The surface of S-adenosylmethionine decarboxylase from Actinoplanes that this nanobody covers is mainly helical, with contributions from nearby loops and a strand. It mixes charged side chains with aliphatic and aromatic ones. All structures and effects described here come from computation, and none has been measured experimentally.

The target sequence is: MTRRGHQPSDGEFIFGLELVMDIDGCAPDVISDPGALRRYIAGLVEHIKMKPFGETWLHHFGHASAVAAGFTAFQAIETSSIIVHVSEGLDRVHINVFSCMPFDTGLAMDYSETFFGGSDTTFSILAR

The starting nanobody sequence is: EVQLVESGGGLVQAGGSLRLSCVASGITVSKRILAWYRQPPGNERDWVATIVREYLLYADSVKGRFTVSRDNAKNTLYLQMNSLEPEDTATYYCWDFNRDIWGQGTLVTVSS

Modelled complex:
């Protein structure tokens, strides 16, 4: 597992965060399984101590392109959102975790990388 | 094939301790998100603890009393339960979060 990215300097974090990450080398049978993706989101929400609002929205897109094909999932959380986009042709997931409340971004990254079995992560952590 | 086998349950008096084990096969415990859940009699399964890499996470009801750990050489997940209370009575399960695989469970009964 390699991880490369950017995060705010110490004095910048005041209110909320957005974690943006792209994970390469993901397990194909995990990223193509809608049950696994729902379980991923439910577990992430629980472990970073967020409260889900409503059902997970989950649909498969990109039928015209093998590179673009994959699930997209959206989960509203109180005051925030989680978005996951899968690229099956690249064995890659794109994840946005936005919250108006602080959350443990290191835990979120370790959980996500471990869940998908990814080999390389590119990330950005943005003060919001 | 992934299998998880719990053991170490039994009858214990309130205030006592037990250590539960979950022996895994077909997976490497250090590469998984593993959790302990419990199901009290007549109730739903409740989350107890999760281990992912170096993170150890606990439900509020067990913080300070329970410790999750693993032994990579034995491919085993542990739950050390101290200061047990009658409310801790449940069947305890380990769970491979990645593959949604559950163990068979081990019963813990805490008597007053």
């Amino acid at each position: 597992m390699t991880r490369r990215g950017h995060q705010p300097s110490d004095g910048e974090f005041i209110f909320g965060l957005e974690l943006v990450m792209d994970i390469d080398g993901c397990a194909p049978d995990v990223i193509s399984d809608p049950g696994a993706l729902r379980r991923y989101i439910a577990g992430l929400v629980e472990h970073i101590k967020m409260k889900p609002f409503g059902e997970t929205w989950l649909h498969h897109f990109g039928h015209a392109s093998a590179v673009a094909a994959g699930f997209t999932a959206f989960q509203a959380i109180e005051t925030s959102s989680i978005i996951v986009h899968v690229s099956e042709g690249l064995d890659r997931v794109h994840i946005n975790v936005f919250s108006c409340m602080p959350f443990d971004t290191g835990l979120a990254m370790d959980y996500s990388e471990t869940f998908f079995g990814g080999s390389d992560t590119t990330f950005s952590i943005l003060a919001r | 094939e992934v299998q998880l086998v719990e053991s170490g349950g039994g009858l214990v008096q309130a205030g006592g301790s037990l250590r539960l084990s979950c022996v895994a096969s077909g997976i490497t415990v250090s590469k998984r998100i593993l959790a302990w859940y419990r199901q009290p009699p007549g109730n739903e399964r409740d989350w107890v603890a999760t281990i992912v890499r170096e993170y150890l996470l606990y439900a509020d009801s067990v913080k300070g009393r329970f410790t999750v750990s693993r032994d990579n050489a034995k491919n085993t997940l542990y739950l050390q339960m101290n200061s047990l209370e009658p409310e801790d009575t449940a069947t305890y399960y380990c769970w491979d979060f990645n593959r949604d695989i559950w163990g068979q469970g081990t019963l813990v009964t805490v008597s007053s």

Residues are numbered sequentially along each chain, without an antibody numbering scheme. Each trial makes one replacement in the best design so far and is compared with that design.

The first trial is Leu57Phe, in CDR2, where the leucine packs against the target's His47 and Leu107. Predicted affinity for the variant drops sharply. No reliable bound arrangement emerges, so the phenylalanine's contacts are unknown, but a rigid ring may be too bulky for the space beside these two residues.

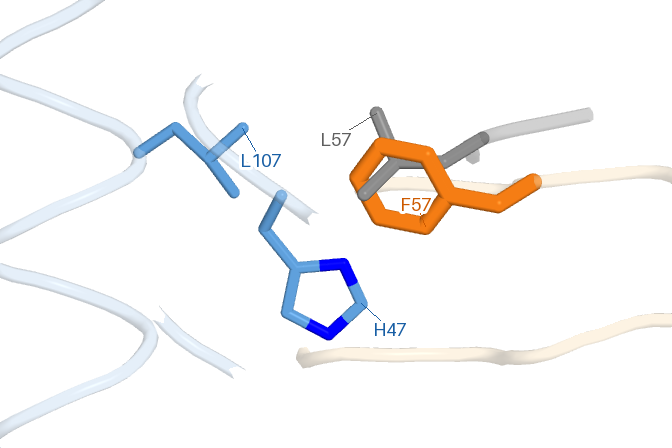
Leu57Phe is shown beside the target's His47 and Leu107, with the old side chain gray, the new one orange and target residues blue. Each close-up shows one of several predicted models, with close polar atoms joined by dashes; the text counts only contacts that most of the models share.

Arg53Val alters a CDR2 arginine that forms salt bridges with the target's Asp110 and Glu113 and a hydrogen bond with Thr114, while lying near the similarly charged Arg3. With valine in place, predicted binding falls steeply. The complex cannot be modelled with confidence. A short, nonpolar side chain can make none of those bonds, and their loss probably outweighs any relief from repulsion.

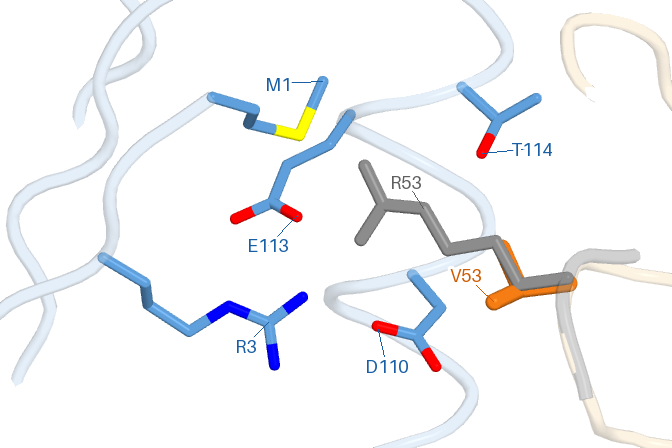
Arg53Val is shown with the target's Arg3, Asp110, Glu113 and Thr114.

Tyr55Arg, also in CDR2, replaces a ring that lies against the target's Asp104, Gly106, Leu107 and Asp110, with hydrogen bonds to Asp104 and the Leu107 backbone. When arginine is introduced, the modelled complex is weaker. It forms salt bridges with both aspartates but packs only on Leu107. Complementary charge apparently does not repay the loss of the tyrosine's broad contact and hydrogen bonds.

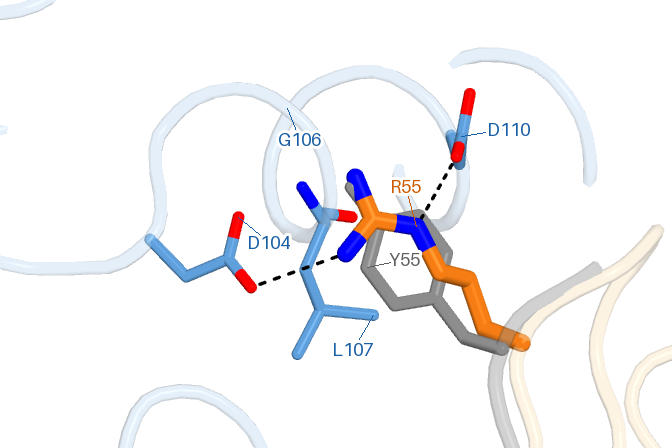
Tyr55Arg is shown with the target's Asp104, Gly106, Leu107 and Asp110.

Arg53Lys returns to the arginine that engages the target's Asp110, Glu113 and Thr114. Per the model, this replacement probably lowers affinity. Lysine keeps both salt bridges and remains near Arg3, but the hydrogen bond to Thr114 disappears. This suggests that charge is only part of the requirement, and that the branched guanidinium group helps by reaching several partners at once.

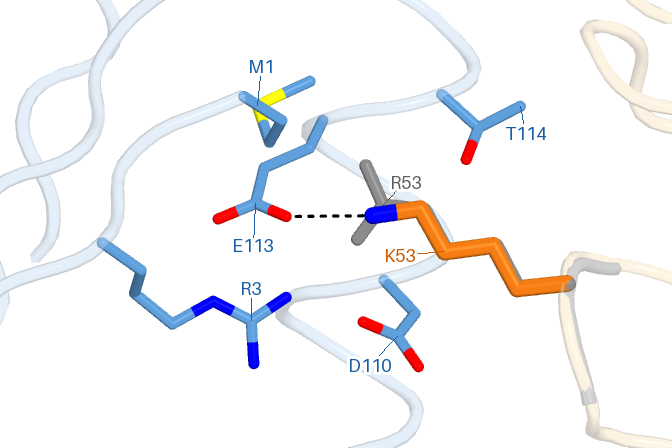
Arg53Lys is shown with the target's Arg3, Asp110, Glu113 and Thr114.

Arg99Tyr changes a CDR3 residue that only grazes the target's Asp29 and Arg39. Predicted affinity for this variant stays about the same. The tyrosine brushes Arg39, while the binder's Val52 shifts from the target's Thr114 to Asp110 and Tyr111. The ring seems to find little to pack against at this edge of the interface.

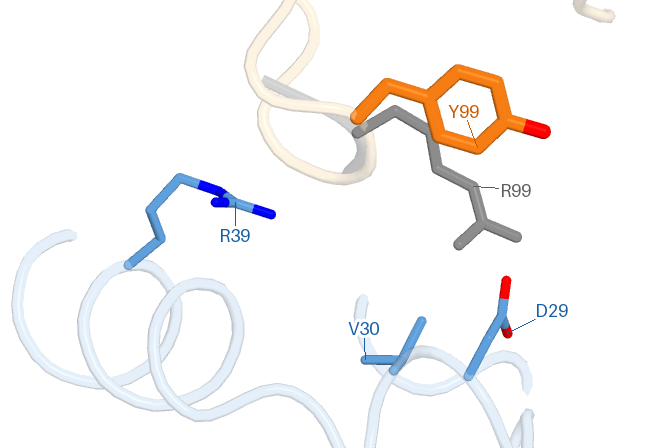
Arg99Tyr is shown with the target's Asp29, Val30 and Arg39.

Leu57Arg puts a charged side chain where leucine meets the target's His47 and Leu107. With it in place, binding is predicted to fall greatly. The model finds no dependable placement for the binder. As with phenylalanine, size may be the difficulty, here compounded by the cost of burying a charge against a leucine.

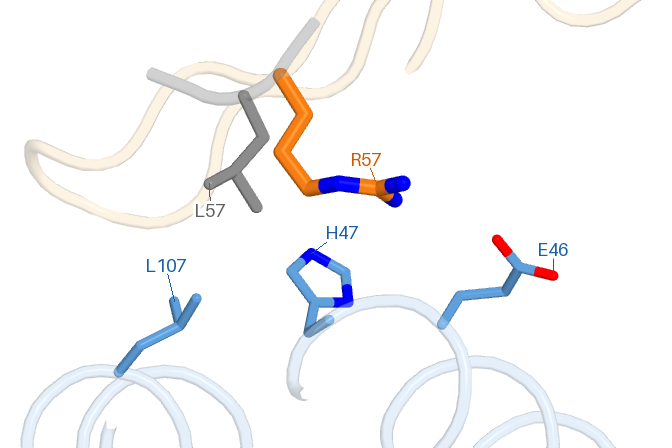
Leu57Arg is shown with the target's Glu46, His47 and Leu107.

Arg99Asn substitutes a short amide for the arginine that skims the target's Asp29 and Arg39. When it is introduced, the computed complex is essentially no different in strength. Asparagine makes only marginal contact with Arg39, and the binder's Arg53 gains packing against the target's Glu113. The result is consistent with a position that contributes little directly.

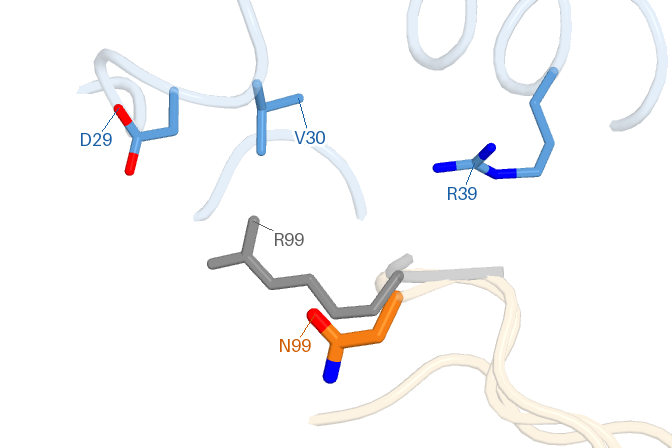
Arg99Asn is shown with the target's Asp29, Val30 and Arg39.

Asp100Lys reverses the charge of a CDR3 aspartate that rests on the target's Arg39 and forms a salt bridge with it. According to the model, it probably lowers affinity by a large margin. No trustworthy complex is obtained. The likely cause is that an attractive pair becomes a repulsive one, at an arginine that the binder's Trp95, Phe97 and Asn98 also contact.

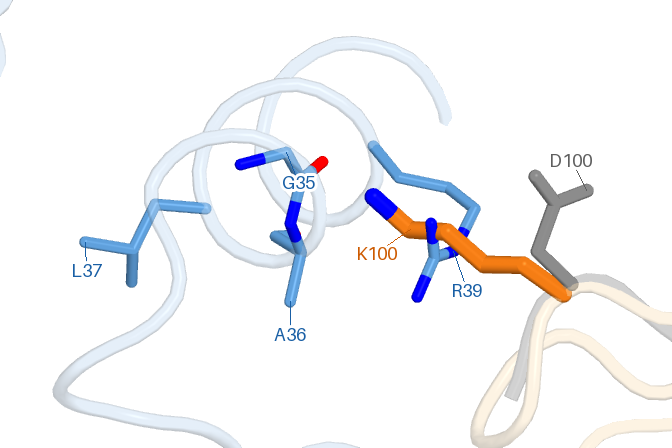
Asp100Lys is shown with the variant laid onto the earlier design's pose, near the target's Gly35, Ala36, Leu37 and Arg39.

Arg32Ser shortens a CDR1 residue that makes only glancing contact with the target's Thr114. Predicted affinity for the variant is roughly unchanged. Serine touches Thr114 just as lightly, so neither the length nor the charge of the arginine appears to be needed.

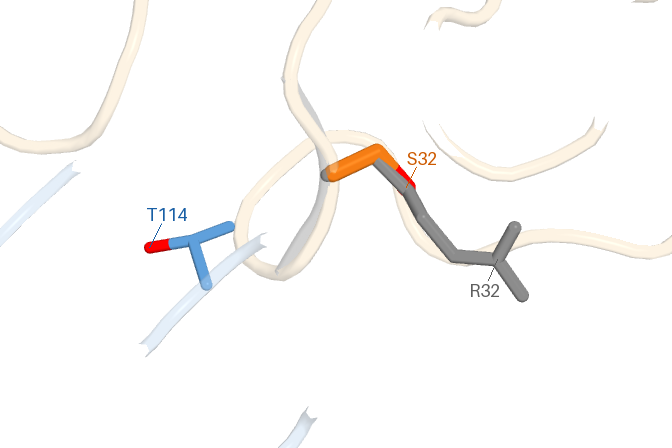
Arg32Ser is shown with the target's Thr114.

Arg99Ser places a small polar residue where arginine lightly touches the target's Asp29 and Arg39. With serine in place, predicted binding rises, and this variant supersedes the starting sequence as the best design so far. Serine scarcely meets Arg39, and the binder's Arg53 gains packing on the target's Glu113. Asparagine produced the same contacts without a benefit, so they do not explain the improvement.

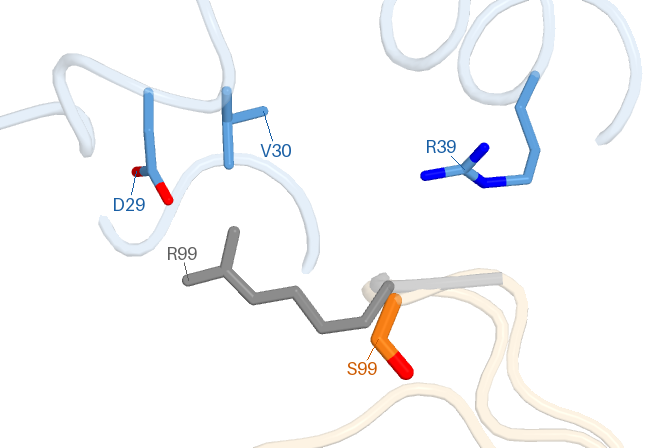
Arg99Ser is shown with the target's Asp29, Val30 and Arg39.

Tyr55Gln, made in the design carrying Ser99, removes the ring that spans the target's Asp104, Gly106, Leu107 and Asp110. When glutamine is introduced, the complex is predicted to be weaker. It packs on Leu107 and Asp110 and hydrogen-bonds to the latter, but loses Asp104, Gly106 and the bond to the Leu107 backbone. Like arginine, it seems too narrow and flexible to cover the patch as tyrosine does.

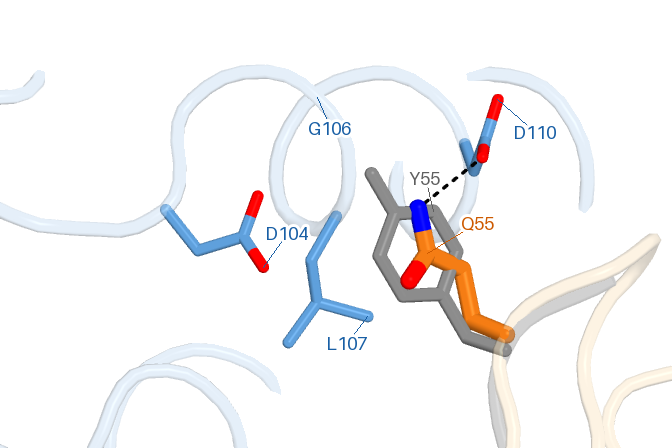
Tyr55Gln is shown with the target's Asp104, Gly106, Leu107 and Asp110.

Leu57Ile moves the branch point of the side chain that packs against the target's His47 and Leu107. Per the model, it probably boosts affinity, and it is carried forward with Ser99. Isoleucine keeps both contacts while the surrounding interface adjusts. The binder's Tyr37 gains a hydrogen bond to the target's Glu46, Trp47 packs on Lys49, and Tyr58 makes a backbone hydrogen bond with Lys49. The binder's Phe97, meanwhile, loses packing on Arg39, Tyr111 and Phe115. A different shape at the same volume may seat the nanobody better along the edge formed by Glu46 and Lys49.

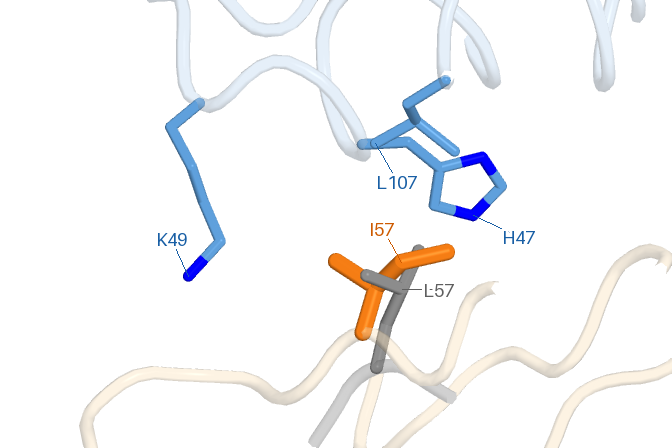
Leu57Ile is shown with the target's His47, Lys49 and Leu107.

Tyr58Asp changes the CDR2 residue that now makes a backbone hydrogen bond with the target's Lys49. Predicted affinity for this variant remains about level. The bond survives, as expected if it depends little on the side chain, although the binder's Ile57 loses its packing on the target's His47. The added negative charge forms no salt bridge with Lys49.

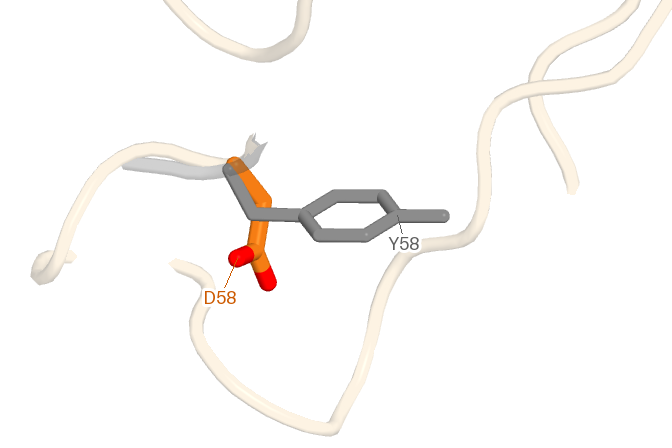
Tyr58Asp is shown with no target residue close enough to be drawn.

Ile57Phe tests the aromatic ring against the target's His47 and Leu107 again, now starting from isoleucine. With phenylalanine in place, modelled binding falls sharply. Once more there is no credible bound structure. The same result in two backgrounds strengthens the inference that this site has room only for a compact side chain.

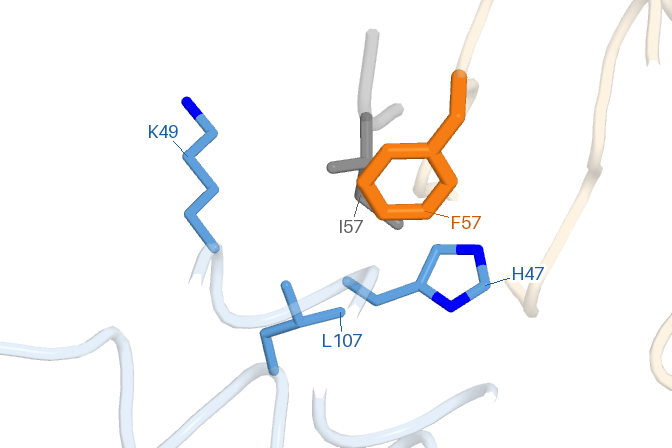
Ile57Phe is shown with the target's His47, Lys49 and Leu107.

Ile33Thr adds polarity to a CDR1 position that packs against the target's Tyr111, Thr114 and Phe115. When threonine is introduced, the predicted complex is far weaker. The nanobody adopts a different pose, in which the threonine merely brushes the target's Leu58. A smaller side chain bearing a hydroxyl is a poor match for this largely aromatic patch, which suggests that isoleucine helps to hold the original orientation.

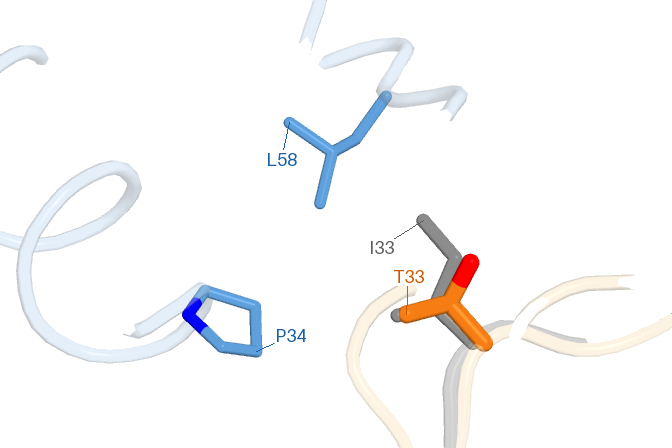
Ile33Thr is shown with the old binder laid onto the new pose, near the target's Pro34 and Leu58.

Phe97Leu alters a CDR3 residue that packs on the target's Gly43 and His47 and makes a backbone hydrogen bond with Arg39. The model indicates that it probably raises affinity, and the replacement is kept. Leucine preserves the hydrogen bond and packs instead on Arg39, Tyr111 and Phe115, the contacts that were lost when Ile57 was introduced. The smaller, more flexible side chain may fit this hydrophobic patch better in the adjusted interface.

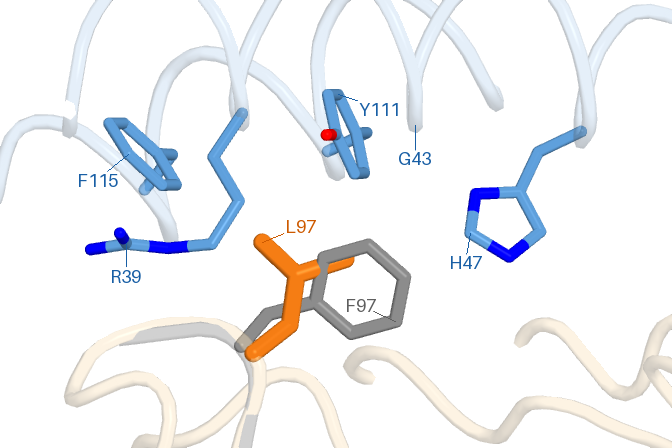
Phe97Leu is shown with the target's Arg39, Gly43, His47, Tyr111 and Phe115.

The best design overall is Leu57Ile/Phe97Leu/Arg99Ser, which is predicted to bind far better than the starting nanobody. Its interface is modelled with confidence and also includes a salt bridge from the framework residue Asp60 to the target's Lys49.

Its sequence is: EVQLVESGGGLVQAGGSLRLSCVASGITVSKRILAWYRQPPGNERDWVATIVREYLIYADSVKGRFTVSRDNAKNTLYLQMNSLEPEDTATYYCWDLNSDIWGQGTLVTVSS

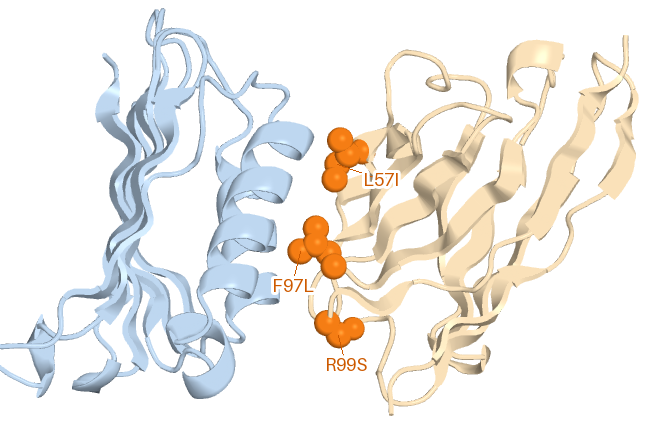
The final complex is shown with the target pale blue, the binder pale orange and the side chains that differ from the start as orange spheres.

For this target, the predictions favor a binder with compact aliphatic side chains at its hydrophobic contacts. Isoleucine at position 33 and leucine at 97 suit the target's Tyr111 and Phe115, and isoleucine at 57 suits His47 and Leu107. Around these, the predictions favor specific polar partners: arginine at 53 for the target's Asp110, Glu113 and Thr114, tyrosine at 55 for the stretch from Asp104 to Asp110, and aspartate at 100 for Arg39. Binder positions 32, 58 and 99 tolerate the replacements tried, with serine preferred at 99 for reasons the contacts leave unclear. The changes to avoid are a bulky or charged residue at 57, a small polar one at 33, a positive charge facing the target's Arg39 from 100, and substitutes at 53 or 55 that reproduce only part of the original packing and hydrogen bonding, even when their charge complements the target.